# Mutating a nanobody against a bacterial Roadblock/LAMTOR2 domain-containing protein

The target, a bacterial Roadblock/LAMTOR2 domain-containing protein: MNRLLEKLNEIPGVLGSMVMTDDGIPVASRLSEEIDEECVAAFSSTARLAVNRTAMHCSGEEPEEVILEAEGGNLLLINLDGATLAVMTHAGLELNTGLLEIRSLARRLSGILEIRIS

The starting nanobody, numbered sequentially along its chain: QVQLVESGGGLAQAGGSLRLSCAASGRTSDIAFSAWFRQPPGKEREFVAAGDWLGGRTYYADSVKGRFTISRDNAKNTVYLQMNSLKPEDTAVYYCAAFGLGPSGGGRIRLYWGQGTQVTVSS

Folding the sequences together gives this model.
Amino acid sequence: MNRLLEKLNEIPGVLGSMVMTDDGIPVASRLSEEIDEECVAAFSSTARLAVNRTAMHCSGEEPEEVILEAEGGNLLLINLDGATLAVMTHAGLELNTGLLEIRSLARRLSGILEIRIS
Amino acid sequence: QVQLVESGGGLAQAGGSLRLSCAASGRTSDIAFSAWFRQPPGKEREFVAAGDWLGGRTYYADSVKGRFTISRDNAKNTVYLQMNSLKPEDTAVYYCAAFGLGPSGGGRIRLYWGQGTQVTVSS
Repeated sequence: MNRLLEKLNEIPGVLGSMVMTDDGIPVASRLSEEIDEECVAAFSSTARLAVNRTAMHCSGEEPEEVILEAEGGNLLLINLDGATLAVMTHAGLELNTGLLEIRSLARRLSGILEIRIS
Repeated sequence: QVQLVESGGGLAQAGGSLRLSCAASGRTSDIAFSAWFRQPPGKEREFVAAGDWLGGRTYYADSVKGRFTISRDNAKNTVYLQMNSLKPEDTAVYYCAAFGLGPSGGGRIRLYWGQGTQVTVSS
């Protein structure tokens, strides 16, 4: 798991990554020492809830990916089927190409999580 | 757009209290999430407290647990940070951040920041 998070962080524009349970408990992380895991969990849990509540009122479908956009960067939340991958990125990350690499690694992480949880 | 304005900063003595306010204005619905960060002199911005107002959960950095309390007044669209038992180490510029439920397509929401308010705690 940590090796895949290290690979994620090698993608240009990625600043850090964390896997957490759906209720926001960290499982594994590769964050710089100045980034608080509870801070990432707080943003992630609330962003997912906010998007899910809005999606239920507008379309009725839950998105597989949630993007929290800020002036200095983004927090990407990707569903891993029983867990959540949070990826912090620079504002300049090209989302079309960066997302393809991130999704590929997230699929591999999901496979590892299924083995460990089963 | 959404604007966040902090207030309530200033000078305090060690052991004292301050209450910071963060008022949201503009094209926002109810605040769904708010957080306080601080930047001590010569240091990086660090997490202080957060509120998930949809799920009802609050979060605190270890250094402030038991001393600081985040809360909101939904009617005023305002978030508070009650700071008790202040220490000189709490000296920093305090920043508010928030996002709301507002219309965002495709699972995208925007985090807004305030301009900061100075808190200085003397020994």

All structures and binding outcomes here were predicted by computer, and none was measured.

1. The first design changed aspartate 30 to asparagine in CDR1, leucine 54 to asparagine in CDR2, and leucine 101 to proline and glycine 106 to serine in CDR3. Only the leucines had steady contacts: both lay against target Ala50 and Arg53, and the Leu101 backbone hydrogen-bonded to target Thr54. The design was a poorer predicted binder than the start, which was retained. It could not be placed reliably, perhaps because nonpolar contact was lost and proline constrained the loop.

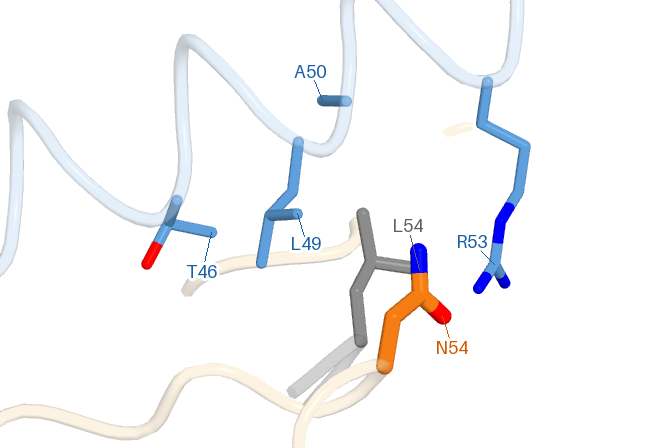
Leucine 54 to asparagine, overlaid on the earlier pose near target Leu49, Ala50 and Arg53, with the old side chain gray, the new one orange and target residues blue. Only one of the repeated predictions is pictured each time, with dashes for its possible hydrogen bonds; only those that persist from model to model count as bonds in the text.

2. In CDR2, aspartate 52 to glutamate lengthened a side chain that rested on Thr46 of the target helix. This came out behind the start in the prediction. No dependable pose emerged, suggesting that the extra methylene fitted poorly in these surroundings.

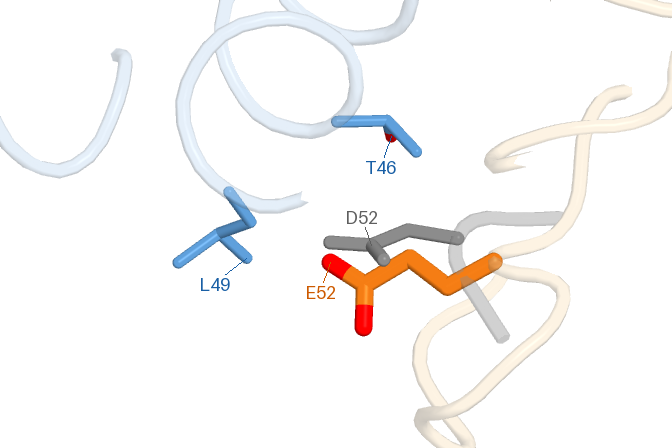
Aspartate 52 to glutamate, overlaid on the earlier pose beside target Thr46 and Leu49.

3. Glycine 106 to isoleucine altered a CDR3 position with no lasting target contact. The mutation was predicted to stabilize the complex and was carried forward. Ile106 made no steady contact either, so the contacts did not explain the gain, though replacing glycine may have restricted the loop usefully.

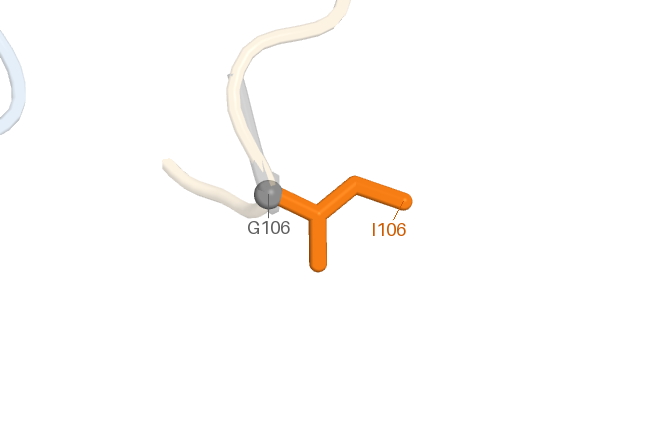
Glycine 106 to isoleucine, with no target residue near enough to draw.

4. Aspartate 52 to proline was paired with glycine 107 to valine in CDR3. Asp52 had touched target Thr46, while Gly107 made a backbone hydrogen bond to Ile67 in a target strand. The design was expected to be a much weaker binder than the best design so far. Its placement was uncertain, and either mutation could have distorted its loop.

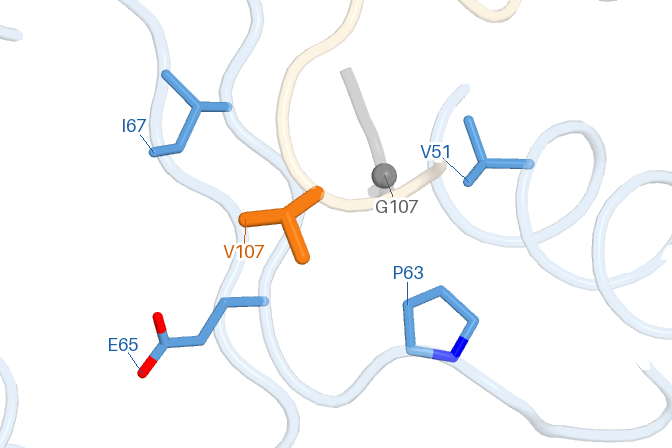
Glycine 107 to valine, with target Val51, Pro63, Glu65 and Ile67.

5. Within CDR3, glycine 102 to tyrosine accompanied isoleucine 109 to leucine. Gly102 had grazed target Thr54, and Ile109 sat between helix and strand against target Ala47, Val51 and Leu68. This was a better predicted binder, and both mutations were kept. Leu109 preserved that packing and the backbone bonds to target Ile67 and Glu69, while Tyr102 found no steady partner. Binder Ala35 now met target Phe43, binder Pro103 met Thr54, and binder Asp52 hydrogen-bonded to Thr46, so the benefit may have come from a subtle resettling.

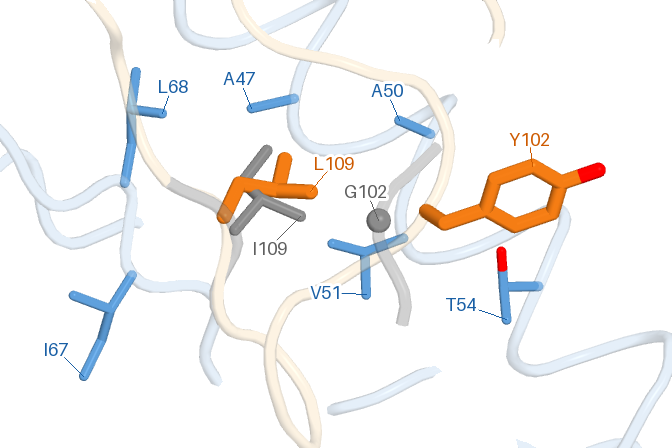
Isoleucine 109 to leucine and glycine 102 to tyrosine, with target Ala47, Val51, Thr54 and Leu68.

6. This design combined leucine 54 to asparagine, arginine 57 to serine, tyrosine 102 to glycine and glycine 107 to asparagine. In CDR2, Leu54 had covered target Leu49 and Ala50, and Arg57 brushed target Asp23. Tyr102 was free, and Gly107 bonded to the strand. The design came out far behind in the prediction and was dropped. Without a trustworthy pose, no single mutation could be blamed.

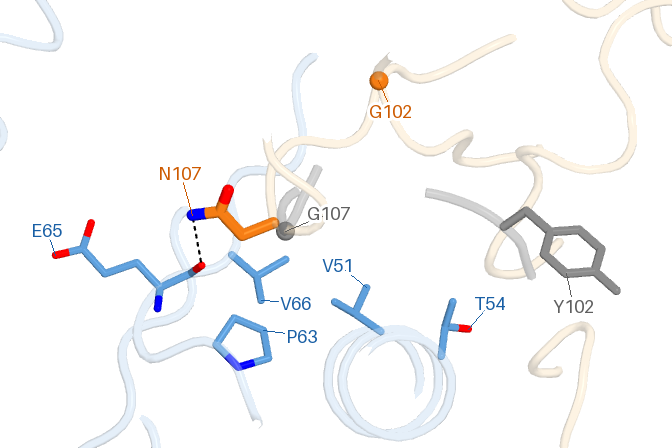
Glycine 107 to asparagine and tyrosine 102 to glycine, with target Val51, Thr54, Pro63 and Val66.

7. Next came alanine 35 to serine, leucine 54 to valine, phenylalanine 99 to leucine and arginine 110 to leucine. Ala35 in CDR1 had touched target Phe43, and Leu54 the helix. In CDR3, Phe99 spanned target Thr46, Ala47 and Leu68, and Arg110 lay along target Glu69. The set was predicted to destabilize the complex greatly. No reliable arrangement was found; shrinking nonpolar side chains and removing a positive charge beside a glutamate were both plausible costs.

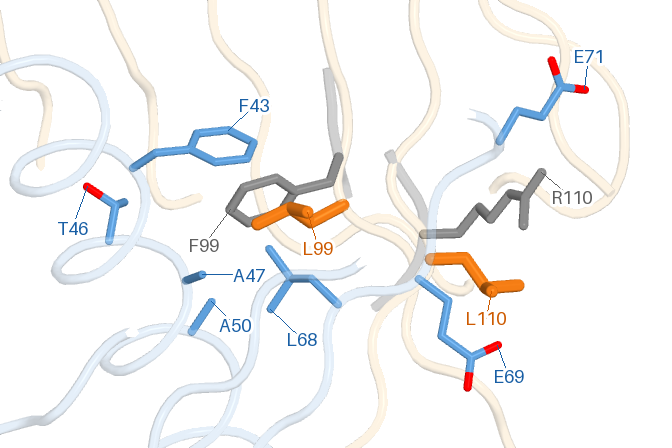
Phenylalanine 99 to leucine and arginine 110 to leucine, with target Thr46, Ala47, Leu68 and Glu69.

8. Alanine 32 to tyrosine in CDR1 came with tyrosine 59 to histidine in CDR2. Ala32 had just reached target Thr46, and Tyr59 leaned on target Glu38 and Ala42. The result was a much poorer predicted binder. Its pose was unresolved, but a large ring at position 32 may have crowded the helix.

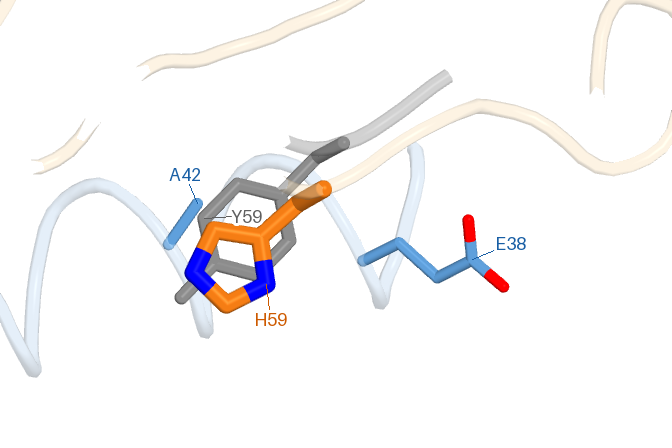
Tyrosine 59 to histidine, with target Glu38 and Ala42.

9. Tyrosine 59 to histidine recurred, now with phenylalanine 33 to valine, removing a CDR1 ring that covered target Ala42, Phe43 and Thr46. The design fell far behind the best design so far in the prediction. The nanobody shifted, bringing Val33 against target Thr46, Leu49 and Ala50. His59 had no steady partner and binder Asp52 lost its hold on Thr46, so the move apparently gave up more than it recovered.

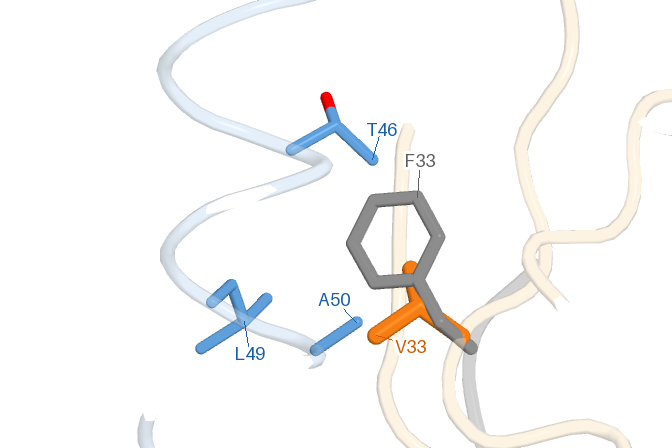
Phenylalanine 33 to valine near target Thr46, Leu49 and Ala50, with the old binder overlaid on the new pose.

10. Aspartate 52 to glutamate was tried alone again, this time replacing a residue that hydrogen-bonded to target Thr46. The design was expected to be a much weaker binder. It had no convincing placement, and the longer side chain probably could not preserve that bond's geometry.

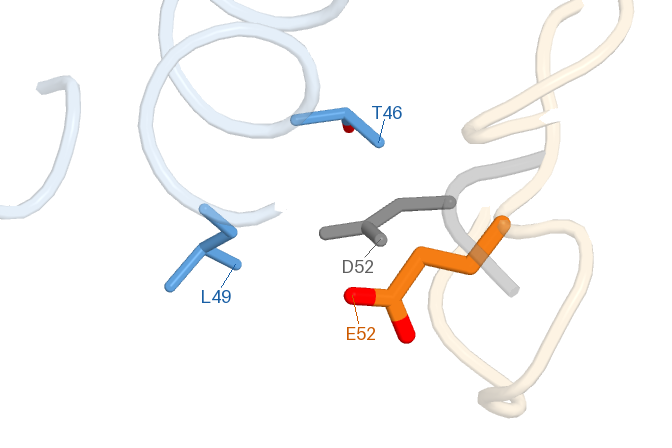
Aspartate 52 to glutamate, superimposed on the earlier pose with target Thr46 and Leu49.

11. Phenylalanine 33 to alanine, aspartate 52 to glutamate, glycine 56 to serine and tyrosine 59 to histidine were made together. Phe33 and Asp52 had shared target Thr46, Tyr59 touched target Glu38 and Ala42, and Gly56 had no steady contact. The combination came out ahead in the prediction and became the best design so far. In a shifted pose, Ala33 met target Ala50, Glu52 lay against target Leu49 and formed a salt bridge with Arg53, and His59 hydrogen-bonded to Thr46. Ser56 stayed free. Glu52 and His59 had previously appeared only in losing designs, so the mutations probably depended on one another, with the small Ala33 perhaps letting both reach new partners.

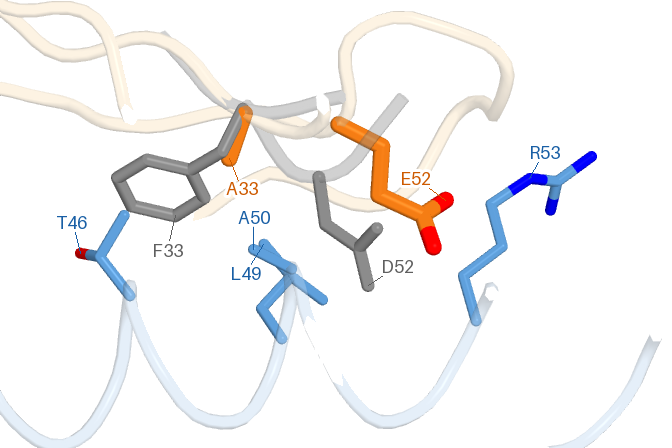
Phenylalanine 33 to alanine and aspartate 52 to glutamate near target Thr46, Leu49, Ala50 and Arg53, with the old binder overlaid on the new pose.

12. Two reversions, glutamate 52 to aspartate and histidine 59 to tyrosine, joined glycine 107 to threonine and leucine 111 to alanine. Glu52 and His59 had held the helix, and Gly107 the strand, while Leu111 in CDR3 nestled among target Phe43, Leu68 and Ala70. The changes were predicted to destabilize the complex severely. No clear pose remained, plausibly because the new polar contacts and a hydrophobic anchor were removed together.

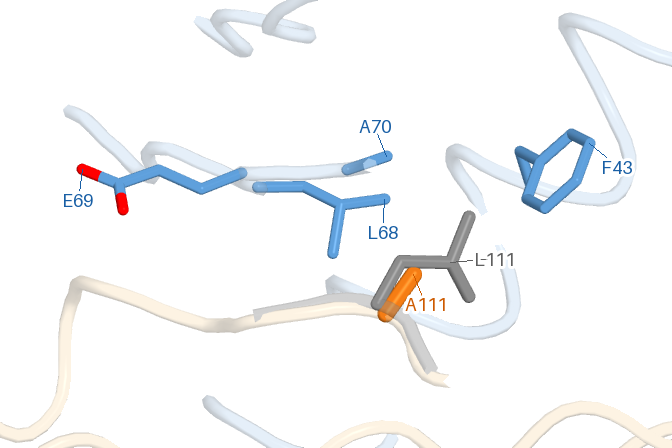
Leucine 111 to alanine, with target Phe43, Leu68, Glu69 and Ala70.

13. In the binder's CDR2, alanine 50 to isoleucine enlarged a side chain facing target Thr46. This was a much poorer predicted binder. Ile50 additionally reached target Phe43, but binder Ala33, Glu52 and Phe99 lost contacts along the helix, and binder Asp62 approached the like-charged target Glu38. The added bulk seemed to lever the surfaces out of fit.

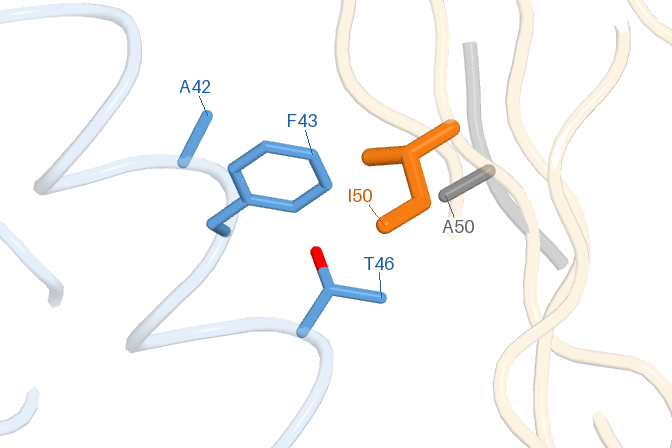
Binder alanine 50 to isoleucine, with target Ala42, Phe43 and Thr46.

14. Tyrosine 102 to glutamine was combined with glycine 107 to tyrosine. By then Tyr102 hydrogen-bonded to target Glu69, while Gly107 offered only its backbone bond to target Ile67. The design was expected to be a stronger binder, and both mutations were carried forward. Tyr107 kept that bond and spread across target Val51, Thr54, Ala55, Pro63 and Val66. Gln102 had no steady contact, and binder Arg57 gained a hydrogen bond to target Asn52. Covering this largely nonpolar patch with a ring was the likeliest benefit, although neither mutation was tested alone.

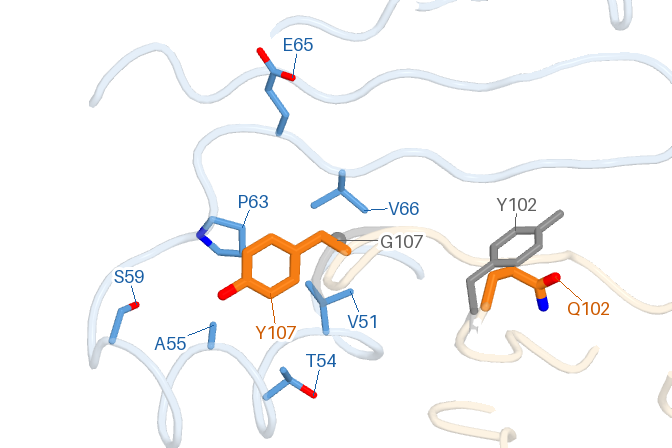
Glycine 107 to tyrosine and tyrosine 102 to glutamine, with target Val51, Thr54, Ala55, Pro63 and Val66.

15. Alanine 32 to tyrosine returned alongside glycine 55 to leucine in CDR2. Ala32 now rested on target Ala50, and Gly55 skimmed target Arg53. The design came out far behind in the prediction. It could not be positioned with confidence; crowding at position 32 was again plausible, as was strain from losing a loop glycine.

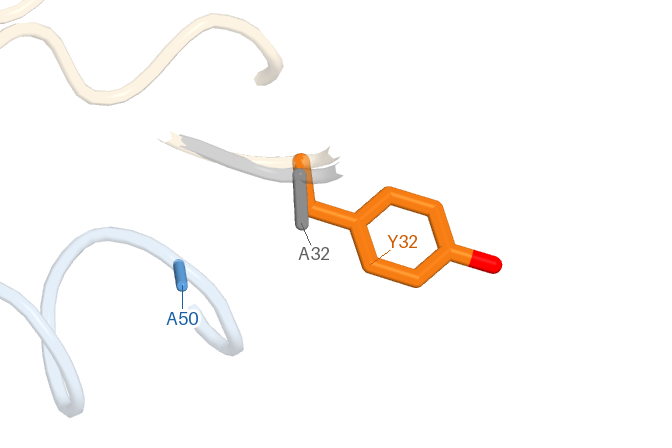
Alanine 32 to tyrosine, overlaid on the earlier pose beside target Ala50.

16. Binder alanine 50 to isoleucine was paired with phenylalanine 99 to isoleucine. Both old residues had touched target Thr46, with Phe99 extending to target Ala47 and Leu68. The pair was predicted to destabilize the complex markedly. Both isoleucines reached target Phe43, but Ile99 lacked the ring's contacts with Thr46 and Leu68. Binder Ala33 and Glu52 lost packing as they had with Ile50 alone, suggesting the same misfit, which a regained salt bridge from Glu52 to target Arg53 did not offset.

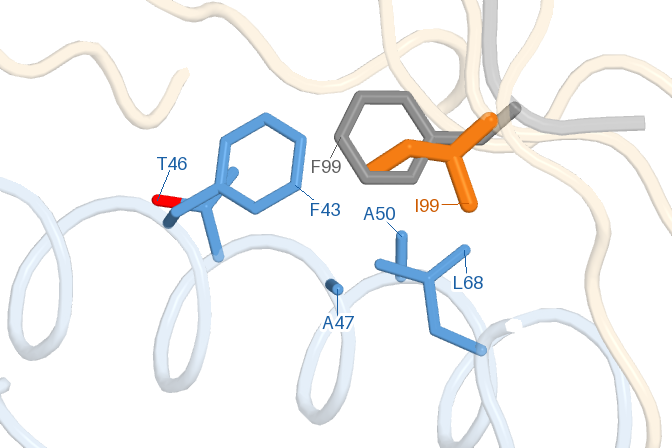
Phenylalanine 99 to isoleucine, with target Phe43, Thr46, Ala47 and Leu68.

17. Leucine 54 to glycine came with tyrosine 107 to threonine. Leu54 now only brushed target Arg53, whereas Tyr107 covered the patch between helix and strand. This was a poorer predicted binder than the best design so far. Thr107 kept the backbone bond but lay only against target Pro63, Gly54 still grazed Arg53, and binder Arg57 lost its bond to target Asn52. The missing ring was the more likely cause.

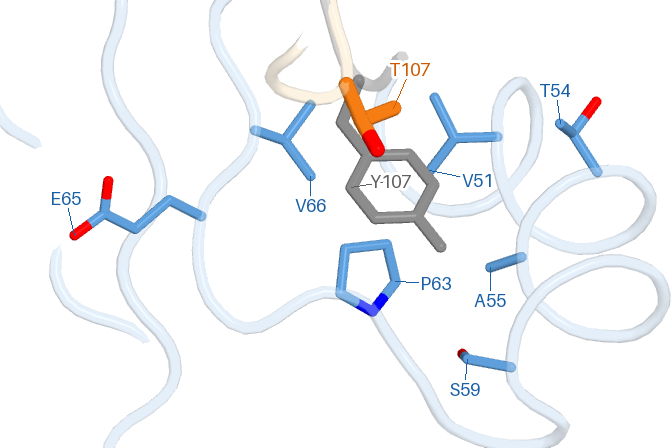
Tyrosine 107 to threonine, with target Val51, Thr54, Ala55, Pro63 and Val66.

18. This design changed glycine 51 to serine, glutamate 52 to leucine, leucine 54 to proline and leucine 111 to glycine. Gly51 and Glu52 had adjoined target Leu49, Leu54 skirted target Arg53, and Leu111 contacted target Phe43, Leu68 and Ala70. It was expected to be a much weaker binder and was discarded. No credible pose was obtained, and either stripping away the Leu111 side chain or reshaping CDR2 could have been responsible.

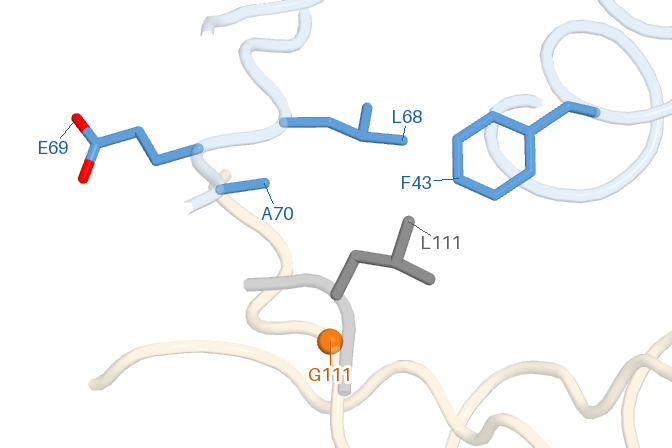
Leucine 111 to glycine, with target Phe43, Leu68, Glu69 and Ala70.

Design 14 was the best overall, and a far better predicted binder than the start. It carried Ala33, Glu52, Ser56, His59, Gln102, Ile106, Tyr107 and Leu109.

Its sequence: QVQLVESGGGLAQAGGSLRLSCAASGRTSDIAASAWFRQPPGKEREFVAAGEWLGSRTHYADSVKGRFTISRDNAKNTVYLQMNSLKPEDTAVYYCAAFGLQPSGIYRLRLYWGQGTQVTVSS

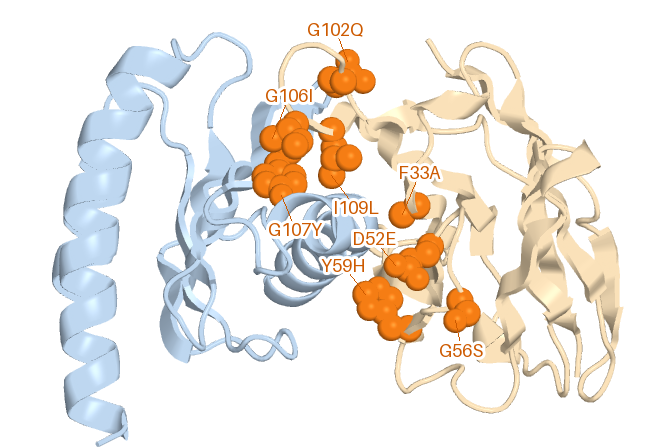
The final complex, with the target pale blue, the binder pale orange and side chains that differ from the start as orange spheres.

The predictions favored a CDR3 that paired with the target strand at Ile67 and Glu69 through the backbone of binder residues 107, 109 and 111. Large hydrophobic side chains bridged that strand and the helix: tyrosine at 107, leucines at 109 and 111, and phenylalanine at 99. Binder Arg108 added a salt bridge to target Glu69, while framework Phe37 and Trp113 lay against target Phe43.

Along the helix, the predictions favored small residues at binder positions 32, 33 and 50, together with Glu52 against target Leu49 and hydrogen bonds from His59 and Arg57 to target Thr46 and Asn52, respectively. Ala33, Glu52 and His59 were favored as a group, and the salt bridge to target Arg53 did not persist in the final model. The clearest thing to avoid was bulk at binder position 50. Tyrosine at 32 and smaller residues at 99, 107 or 111 were also disfavored, though each was tested only alongside other mutations.